Researcher: What chemical problem does this site on DEHA2B08668p, a protein from the yeast family Debaryomycetaceae, pose for a binder?

Modeller: It is a mixed surface, built mostly from helices. Leu, Ile, Val, Met and Tyr side chains offer greasy patches that gain from being covered, but Arg and Lys sit among them and lose out if they are buried without a partner. A binder has to answer both. Keep in mind that structures and outcomes alike are computed: each verdict condenses how a prediction model sees the interface, and nothing here is a laboratory measurement.

Researcher: These are the two chains, and the starting binder serves as the first baseline.

Target: MSSANVSTDPTDPSTYSKRDLLLLTQLLHMNGLIEPSSVSPSEQKLEYVSREWFDHASTQLSIQQGSLNLEESPSVDDICQLYERLLSQTPDCKNTTDLANYFYYNRMDELQSKIDAGKKKVSDILQTQ

Starting binder, 63 residues: SERAVRKAVEFLNEIKREDADYVYLIEKLVEYALEQDPEVGRRVYERMKGVLAEPGLTLRLQQ

Predicted complex (target, then binder):
């Protein structure tokens, strides 16, 4: 079945939400994989990072809710290709730490819109007296 | 004001059920309620503090 509206390609950034990518880049950062040269097929830590990311409660929630369509953890090669594309799409980001901060701010923008809507609802509730 | 407390808690529980980022959203909305109406906000906080203690939003990377 075609997935024209939903990407299943683990190397395509559009497959993931900003929350998914924030977690991935944070796990890379926490494991010391900061410079692009360290995110390579020969880096054994990448398999650990991929598994930790995939098994993480945040990622599993995305899968459960249908916003992320992956059946298994990305391969080391998938992560390397994804990483290269992330850097290519964000030329102001030079390494893993930059990417993590970029996704943090983008995620905060998304959340701010929800906060603004929620504040209006709370304000209405407080005024019902 | 008890009606306002109940309606606010009901709304926040809807967010908990529907949004993956509910810990962060609920935290900010309780904070807002506290600023707008401290009496109602405090009571909302007391009902929601279990949710606010849950693991939540990813911390900002600085370095």
């Amino acid at each position: 079945m075609s997935s024209a509206n939903v990407s299943t390609d683990p190397t395509d950034p559009s497959t993931y939400s900003k929350r998914d990518l924030l977690l991935l880049t944070q796990l890379l950062h926490m494991n010391g994989l900061i410079e692009p040269s360290s995110v390579s097929p020969s880096e054994q830590k990448l398999e650990y990072v991929s598994r930790e990311w995939f098994d993480h409660a945040s990622t599993q929630l995305s899968i459960q809710q249908g916003s992320l369509n992956l059946e298994e953890s990305p391969s080391v090669d998938d992560i390397c290709q994804l990483y290269e594309r992330l850097l290519s799409q964000t030329p102001d980001c030079k390494n893993t730490t930059d990417l993590a901060n970029y996704f943090y701010y983008n995620r905060m923008d998304e959340l701010q819109s929800k906060i603004d809507a929620g504040k209006k609802k709370v304000s209405d509730i407080l005024q019902t007296q | 004001s008890e009606r306002a407390v109940r309606k606010a808690v009901e709304f926040l529980n809807e967010i908990k059920r529907e949004d993956a980022d509910y810990v962060y959203l609920i935290e900010k909305l309780v904070e807002y309620a506290l600023e707008q109406d401290p009496e109602v906000g405090r009571r909302v906080y007391e009902r929601m503090k279990g949710v606010l203690a849950e693991p939540g939003l990813t911390l900002r990377l600085q370095q």

Researcher: Step 1 puts two replacements into helix 2, L25D and L29M. Does this variant bind the target more or less avidly than the baseline?

Modeller: Less avidly, by prediction. In the baseline, the binder's Leu25 lies against the target's Leu111 and Lys114, and its Leu29 covers the target's Gly118 and Lys119. Asp25 only grazes its neighbours, and Met29 keeps Gly118 alone. Small, charged Asp probably covers the target's Leu111 poorly, though the pair is not separated. The baseline stays.

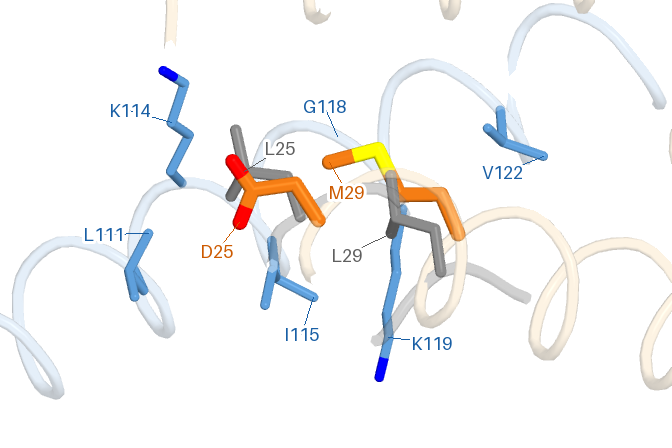
L29M and L25D near the target's Leu111, Lys114 and Gly118, with the old side chains in gray, the new ones in orange and the target's residues in blue. These views use one predicted model apiece and draw its polar contacts as dashes; the text goes by what most predictions agree on, which may be fewer bonds.

Researcher: Step 2 combines Y32F in helix 2 with Q62R in the C-terminal loop. Is it an improvement over the baseline?

Modeller: No, it is predicted to be on par. The binder's Tyr32 rests on the target's Lys119 and Val122, and Phe32 does the same, plausibly because it keeps the aromatic ring. Gln62 has only a glancing contact with the target's Asn101, and Arg62 loses even that. The baseline is unchanged.

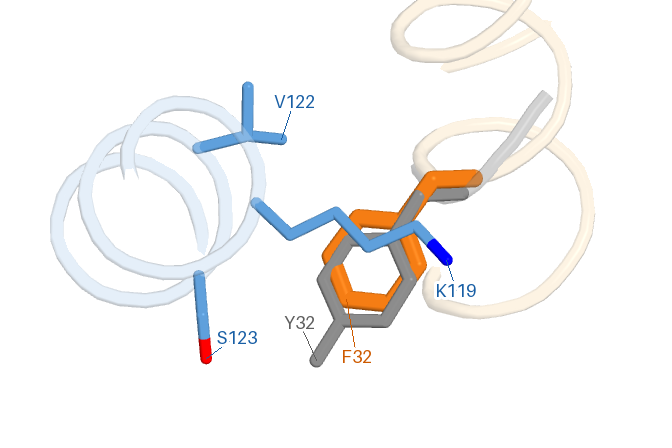
Y32F beside the target's Lys119, Val122 and Ser123.

Researcher: Step 3 returns to helix 2 with Y24F and L29V. Do they help or hurt binding?

Modeller: They hurt, according to the model. Phe24 holds the target's Met108, Leu111 and Ile115, as Tyr24 does, and adds Tyr104. Val29 keeps the target's Gly118 and reaches Val122, but gives up Lys119, which Leu29 covers. The binder's Tyr32 also loses Val122. Val is smaller than Leu, which may matter, but the contacts don't single out either replacement. The baseline stays.

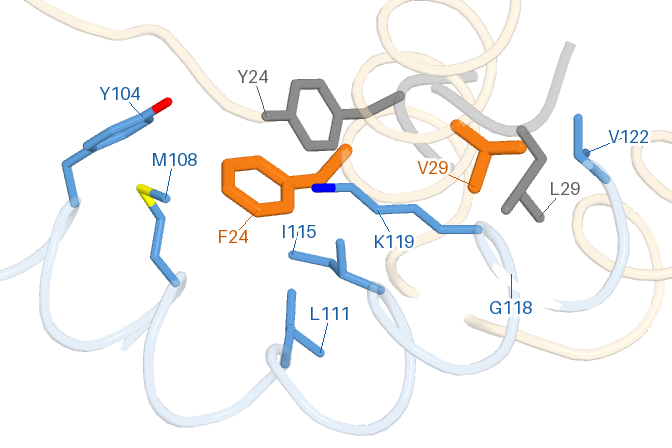
Y24F and L29V near the target's Met108, Leu111, Ile115 and Gly118.

Researcher: Step 4 pairs A33I in helix 2 with Q62V in the C-terminal loop. If both are made, does binding suffer?

Modeller: No, it is predicted to improve by a large margin. Ala33 merely brushes the target's Val122, while Ile33 sits firmly against it. Val62 settles on the target's His29 and Thr97, and its backbone hydrogen-bonds to Asn101. Elsewhere, the binder's Glu18 gains a backbone hydrogen bond to the target's Gln65, and Asp19 gains a salt bridge with Arg107. Larger nonpolar side chains probably bury more greasy surface, but the two share the credit. Both carry forward in the new baseline.

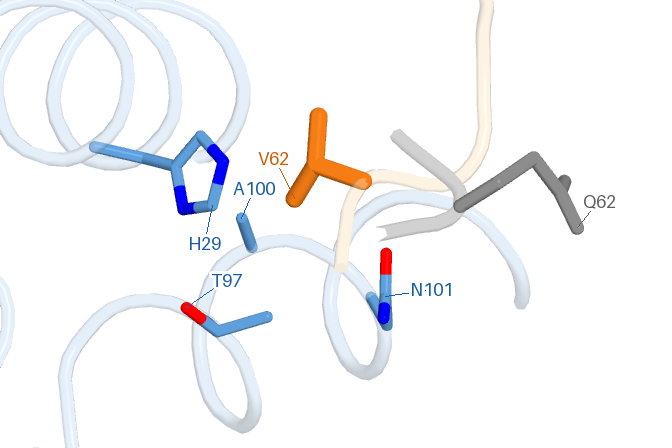
Q62V near the target's His29, Thr97 and Asn101.

Researcher: Step 5 adds bulk with L29Y in helix 2 and L61F in the C-terminal loop. More avid or less?

Modeller: Much less avid, by prediction. Tyr29 hydrogen-bonds to the backbone of the target's Lys114 and touches Ile115 and Gly118, but Leu29's contact with Lys119 goes. Phe61 keeps the same target neighbours as Leu61: Asn101, Tyr104 and Tyr105. The contacts don't explain so large a drop; the extra bulk may be hard to accommodate. The baseline stays.

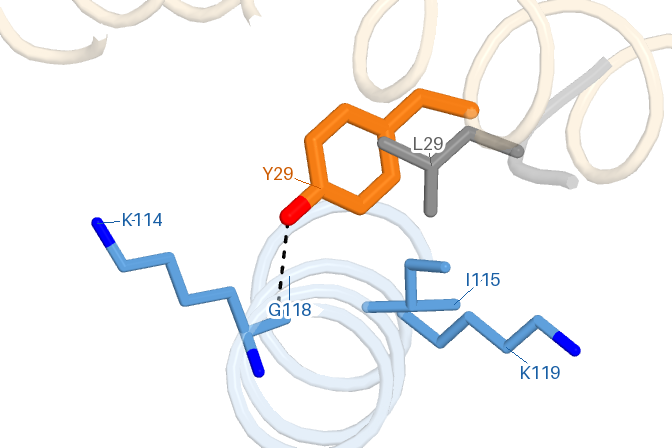
L29Y near the target's Lys114, Ile115 and Gly118.

Researcher: Step 6 is a single replacement, A20S, in the loop between helices 1 and 2. Is it an improvement?

Modeller: No, the model calls it a step backward. The binder's Ala20 nestles against the target's Arg19 and Ser58. Ser20 hydrogen-bonds to Arg19 and touches Leu61, but Ser58 is lost. Polar Ser may pay more for leaving water than its new bond returns. The baseline is unchanged.

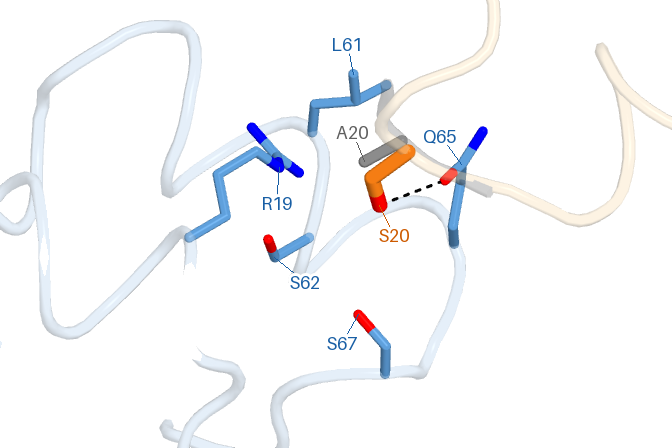
A20S near the target's Arg19, Leu61 and Gln65, with the old binder laid onto the new pose.

Researcher: Step 7 changes the residue next door, D19A. Does it help or hurt?

Modeller: It hurts, and the predicted loss is large. The binder's Asp19 forms salt bridges with the target's Arg107 and Lys114; Ala19 makes no lasting contact at all. The binder's Glu18 also loses its backbone bond to the target's Gln65, and Ala20 loses Arg19 and Ser58. Ala has no charge to pair with those basic residues, which is the likely reason. The baseline stays.

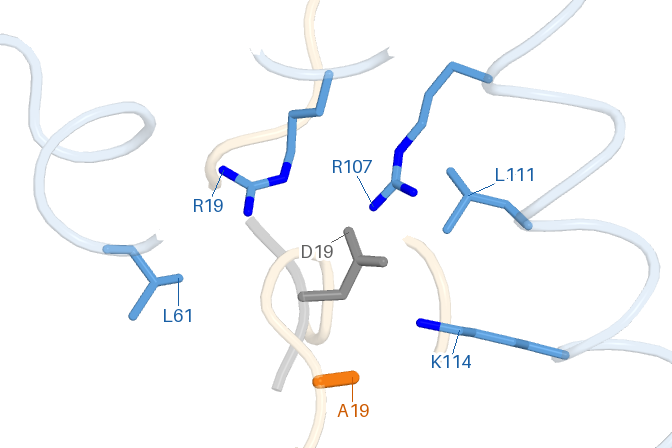
D19A near the target's Arg107 and Lys114.

Researcher: Step 8 joins E18V, at the end of helix 1, with L61I in the C-terminal loop. Does binding suffer?

Modeller: Yes, it is expected to suffer badly. Val18 only skims the target's Gln65, without the backbone hydrogen bond seen at Glu18. Ile61 holds the target's Tyr104 and Tyr105 but drops Asn101. The binder's Asp19 also gives up its salt bridge with Arg107, a plausible part of the cost. Which replacement causes this is unresolved, and neither is kept.

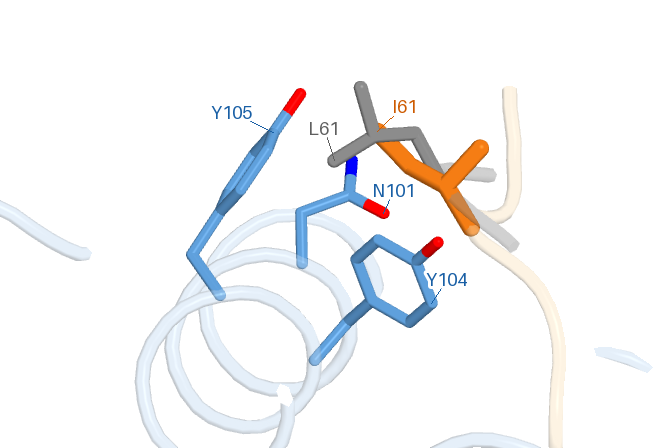
L61I near the target's Asn101, Tyr104 and Tyr105.

Researcher: Step 9 takes Q36S, near the end of helix 2, together with V62I. More avid or less?

Modeller: Much less avid in the model's view. The binder's Gln36 covers the target's Leu126, which shorter Ser36 can probably reach only weakly. Ile62 has slight contact with the target's Gln26 and His29, losing both Thr97 and the backbone bond to Asn101. At the other end of the interface, Asp21 gains a salt bridge with the target's Arg19, while Asp19 loses Arg107. The blame can't be divided, and the baseline stays.

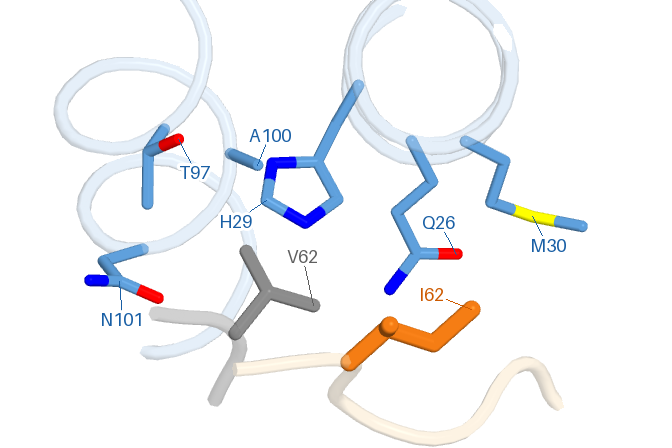
V62I near the target's Gln26, His29, Thr97 and Asn101.

Researcher: Step 10 brings back A20S, now with L57M in the loop after helix 3. Is this an improvement?

Modeller: No, a step backward, by prediction. Met57 does gain contact, lying on the target's Leu22, Leu23 and Ser58 where Leu57 has little. Ser20 hydrogen-bonds to the target's Gln65 and touches Leu61, but leaves Arg19 and Ser58. The binder's Asp19 again loses its salt bridge with Arg107, which may outweigh what Met57 adds. A20S also scores worse alone, so Met57's own effect stays unknown. The baseline is unchanged.

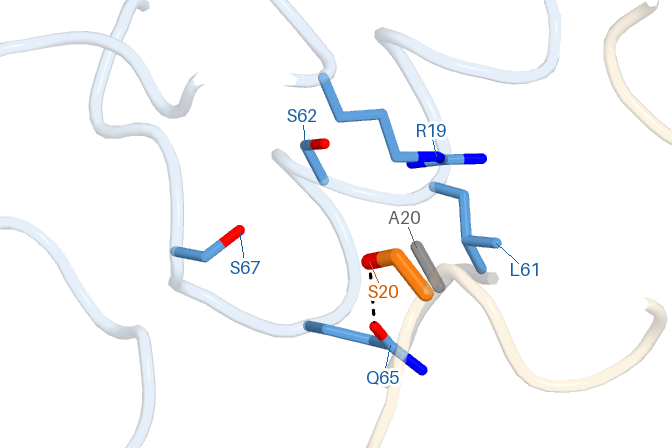
A20S, from the variant that also carries L57M, near the target's Arg19, Leu61 and Gln65, with the old binder laid onto the new pose.

Researcher: Step 11 tests L61Q alone. Help or hurt?

Modeller: It hurts, the model suggests. Gln61 stays on the target's Tyr104 and hydrogen-bonds to Tyr105, but loses Asn101. Glu18's bond to the target's Gln65 and Asp19's salt bridge with Arg107 disappear too. Polar Gln probably gains less than Leu from being buried beside the tyrosines. The baseline stays.

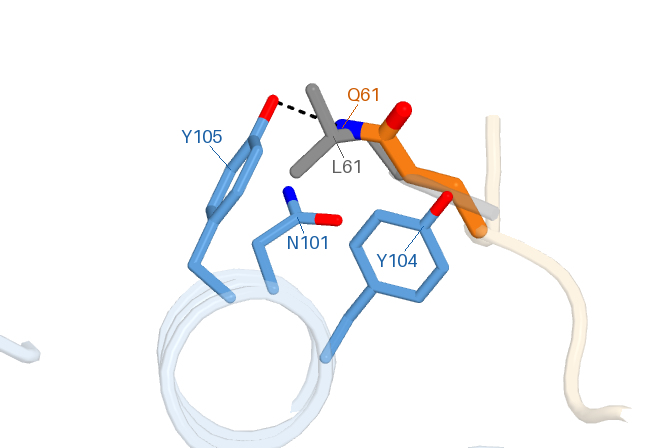
L61Q near the target's Asn101, Tyr104 and Tyr105.

Researcher: Step 12 is L59M, in the same loop. Does binding suffer?

Modeller: Yes, severely, by prediction. The binder's Leu59 sits against the target's Leu22 and Tyr104. Met59 has only light contact with Gln26, Tyr104 and Arg107, and Asp19's salt bridge with Arg107 goes as well. Met is nonpolar too, so polarity doesn't account for it; the contacts show the loss without explaining it. Leu59 stays.

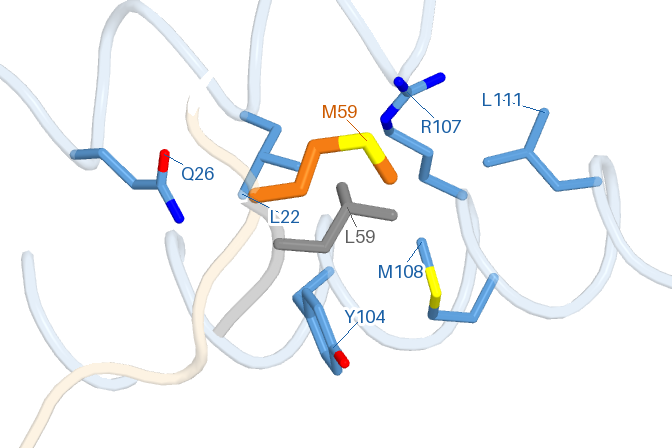
L59M near the target's Leu22, Tyr104 and Arg107.

Researcher: Step 13 is T58Y, one position earlier. More avid or less?

Modeller: Much less avid, as predicted. Thr58 has a faint contact with the target's Gln26, and Tyr58 an equally faint one with Arg107. Meanwhile the binder loses Asp19's salt bridge with Arg107 and Leu25's contact with the target's Ile115. The large ring may disturb the loop while gaining nothing itself. The baseline stays.

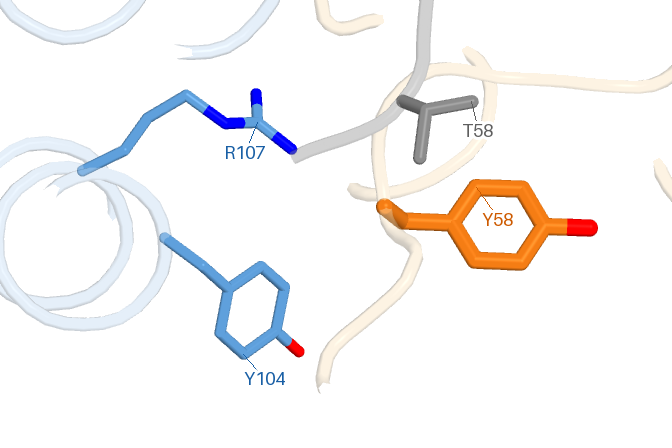
T58Y near the target's Tyr104 and Arg107, with the old binder laid onto the new pose.

Researcher: Step 14 combines F11T, in helix 1, with V62L. Is it an improvement?

Modeller: No, it is predicted to be on par. Phe11 covers the target's Gly118, Lys121 and Val122, while smaller Thr11 keeps only Lys121. Leu62 retains the target's His29 and the backbone bond to Asn101, trading Thr97 for Gln26. One change may offset the other, but the contacts can't settle that. The baseline is unchanged.

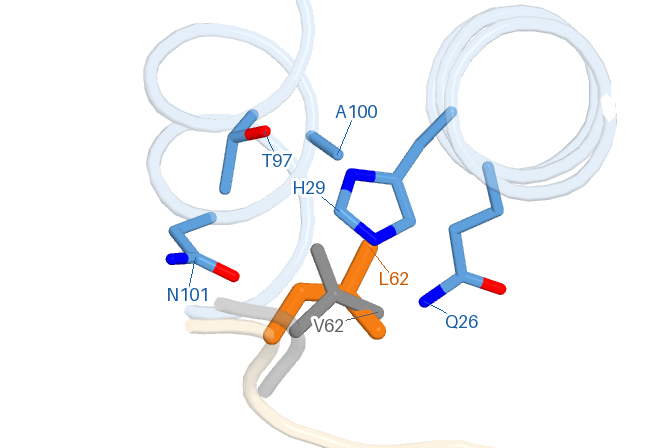
V62L near the target's Gln26, His29, Thr97 and Asn101.

Researcher: Step 15 reverses a charge with E18K. Help or hurt?

Modeller: It hurts, with a large predicted loss. Lys18 just grazes the target's Gln65, and the backbone hydrogen bond is gone. Asp19's salt bridge with Arg107, Ala20's contact with Ser58 and Tyr24's contact with Met108 go too. Losing a negative charge on a binder that faces many basic residues may contribute. The baseline stays.

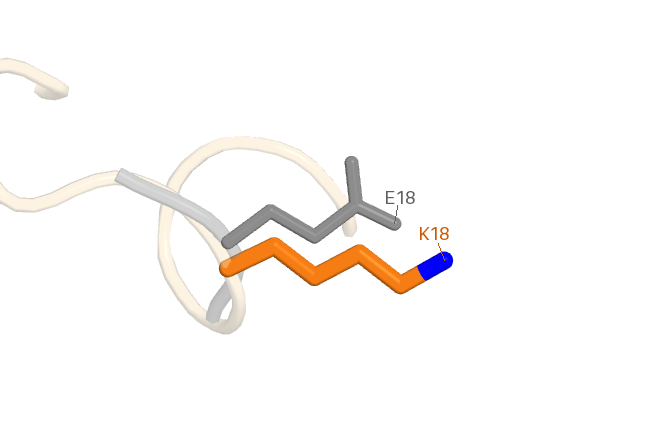
E18K, with the old binder laid onto the new pose and no target residue close enough to be drawn.

Researcher: Step 16 is L59G. Does binding suffer?

Modeller: Yes, it is expected to suffer. Gly59 leaves only slight contact with the target's Leu22, Tyr104 and Arg107, presumably because it has no side chain to bury. Glu18's bond to the target's Gln65 and Asp19's salt bridge with Arg107 are lost again. Leu59 stays.

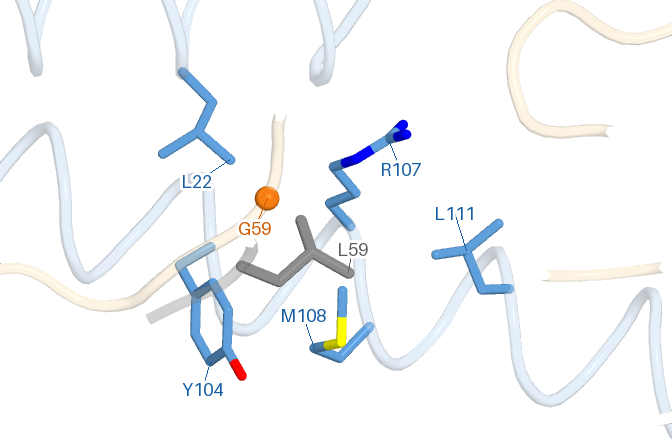
L59G near the target's Leu22, Tyr104 and Arg107.

Researcher: Step 17 pairs F11Y with Q63Y, at the C-terminus. More avid or less?

Modeller: Much less avid, by prediction. Tyr11 keeps all of Phe11's target contacts: Gly118, Lys121 and Val122. Gln63, though, makes a backbone hydrogen bond to the target's His29, and Tyr63 has only a weak touch on Asn101 instead. That casts suspicion on Tyr63 without proving it. The baseline stays.

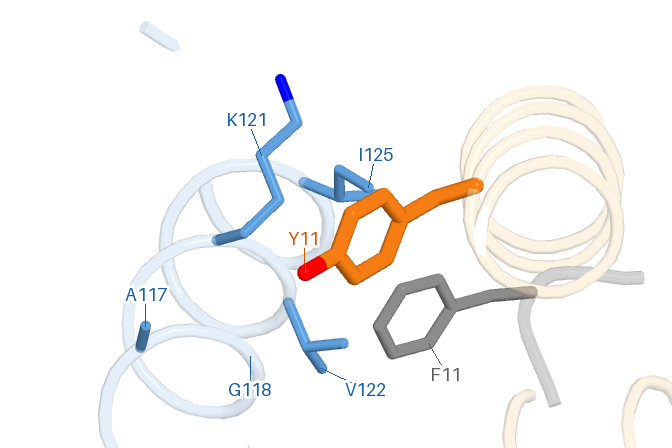
F11Y near the target's Gly118, Lys121 and Val122.

Researcher: Step 18 is K7Q, in helix 1. Is it an improvement?

Modeller: Yes, a predicted improvement. Gln7 rests on the target's Ile125 just as Lys7 does. The binder's Arg3 gains a hydrogen bond to the backbone of the target's Thr128, and Thr58 gains a backbone bond to Gln26. Removing a positive charge from a binder facing a Lys-rich surface may also help. K7Q joins A33I and Q62V in the new baseline.

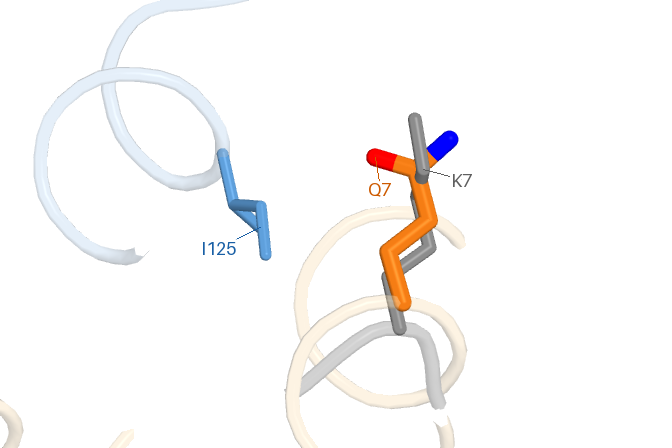
K7Q beside the target's Ile125.

Researcher: Step 19 takes A8L in helix 1 with R43A in helix 3. Help or hurt?

Modeller: They hurt, the model indicates. Leu8 gains the target's Val122 and Ile125, where Ala8 only brushes Ile125. Residue 43 has no lasting target contact either way. Arg3 loses its bond to the backbone of Thr128, which may cost more than the added greasy contact brings. Neither replacement is kept.

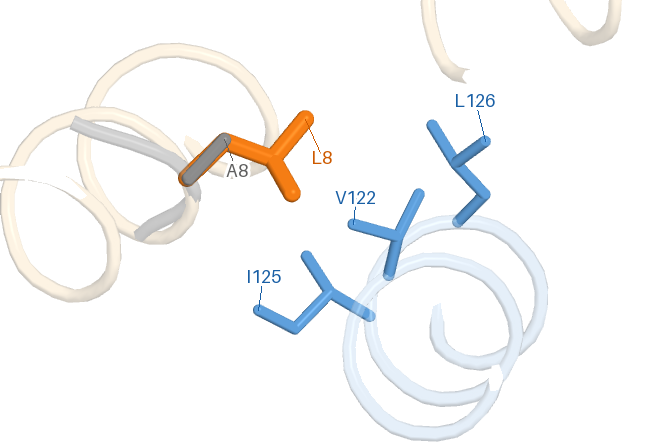
A8L near the target's Val122 and Ile125.

Researcher: Which design stands as the overall best?

Modeller: The one from step 18, carrying A33I, Q62V and K7Q. It is predicted to be far better than the start, though whether it really binds is unknown.

Final binder: SERAVRQAVEFLNEIKREDADYVYLIEKLVEYILEQDPEVGRRVYERMKGVLAEPGLTLRLVQ

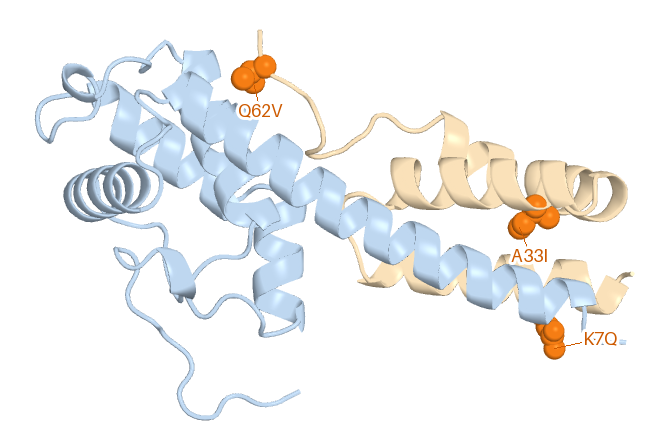
The whole final complex, with the target in pale blue, the binder in pale orange and the side chains that differ from the start as orange spheres.

Researcher: So what does this target want from a binder?

Modeller: The predictions favor an acid at 19, paired with the target's Arg107 and Lys114, and Glu at 18, where Lys is much worse. Position 20 favors small, nonpolar Ala over Ser. In the C-terminal loop, Leu59 and Leu61 look well suited to the greasy ground around the target's tyrosines: Met and Gly fail at 59, and Gln fails at 61. Ile and Phe at 61 were only seen in losing pairs.

On helix 2, Leu29 is in every better design, but its alternatives always came with a partner, so that lesson is softer. Ile33 and Val62 arrive together in a large gain; Leu62 appears tolerable, and Ile62 is doubtful. Phe11 is less clear-cut, since Thr11 sits in a variant that holds level. At position 7, neutral Gln is preferred to Lys.

What to avoid is losing the acids at 18 and 19, or forcing a large ring into position 58. Nor is more contact a goal in itself: several variants gain contacts and are still predicted to bind less well.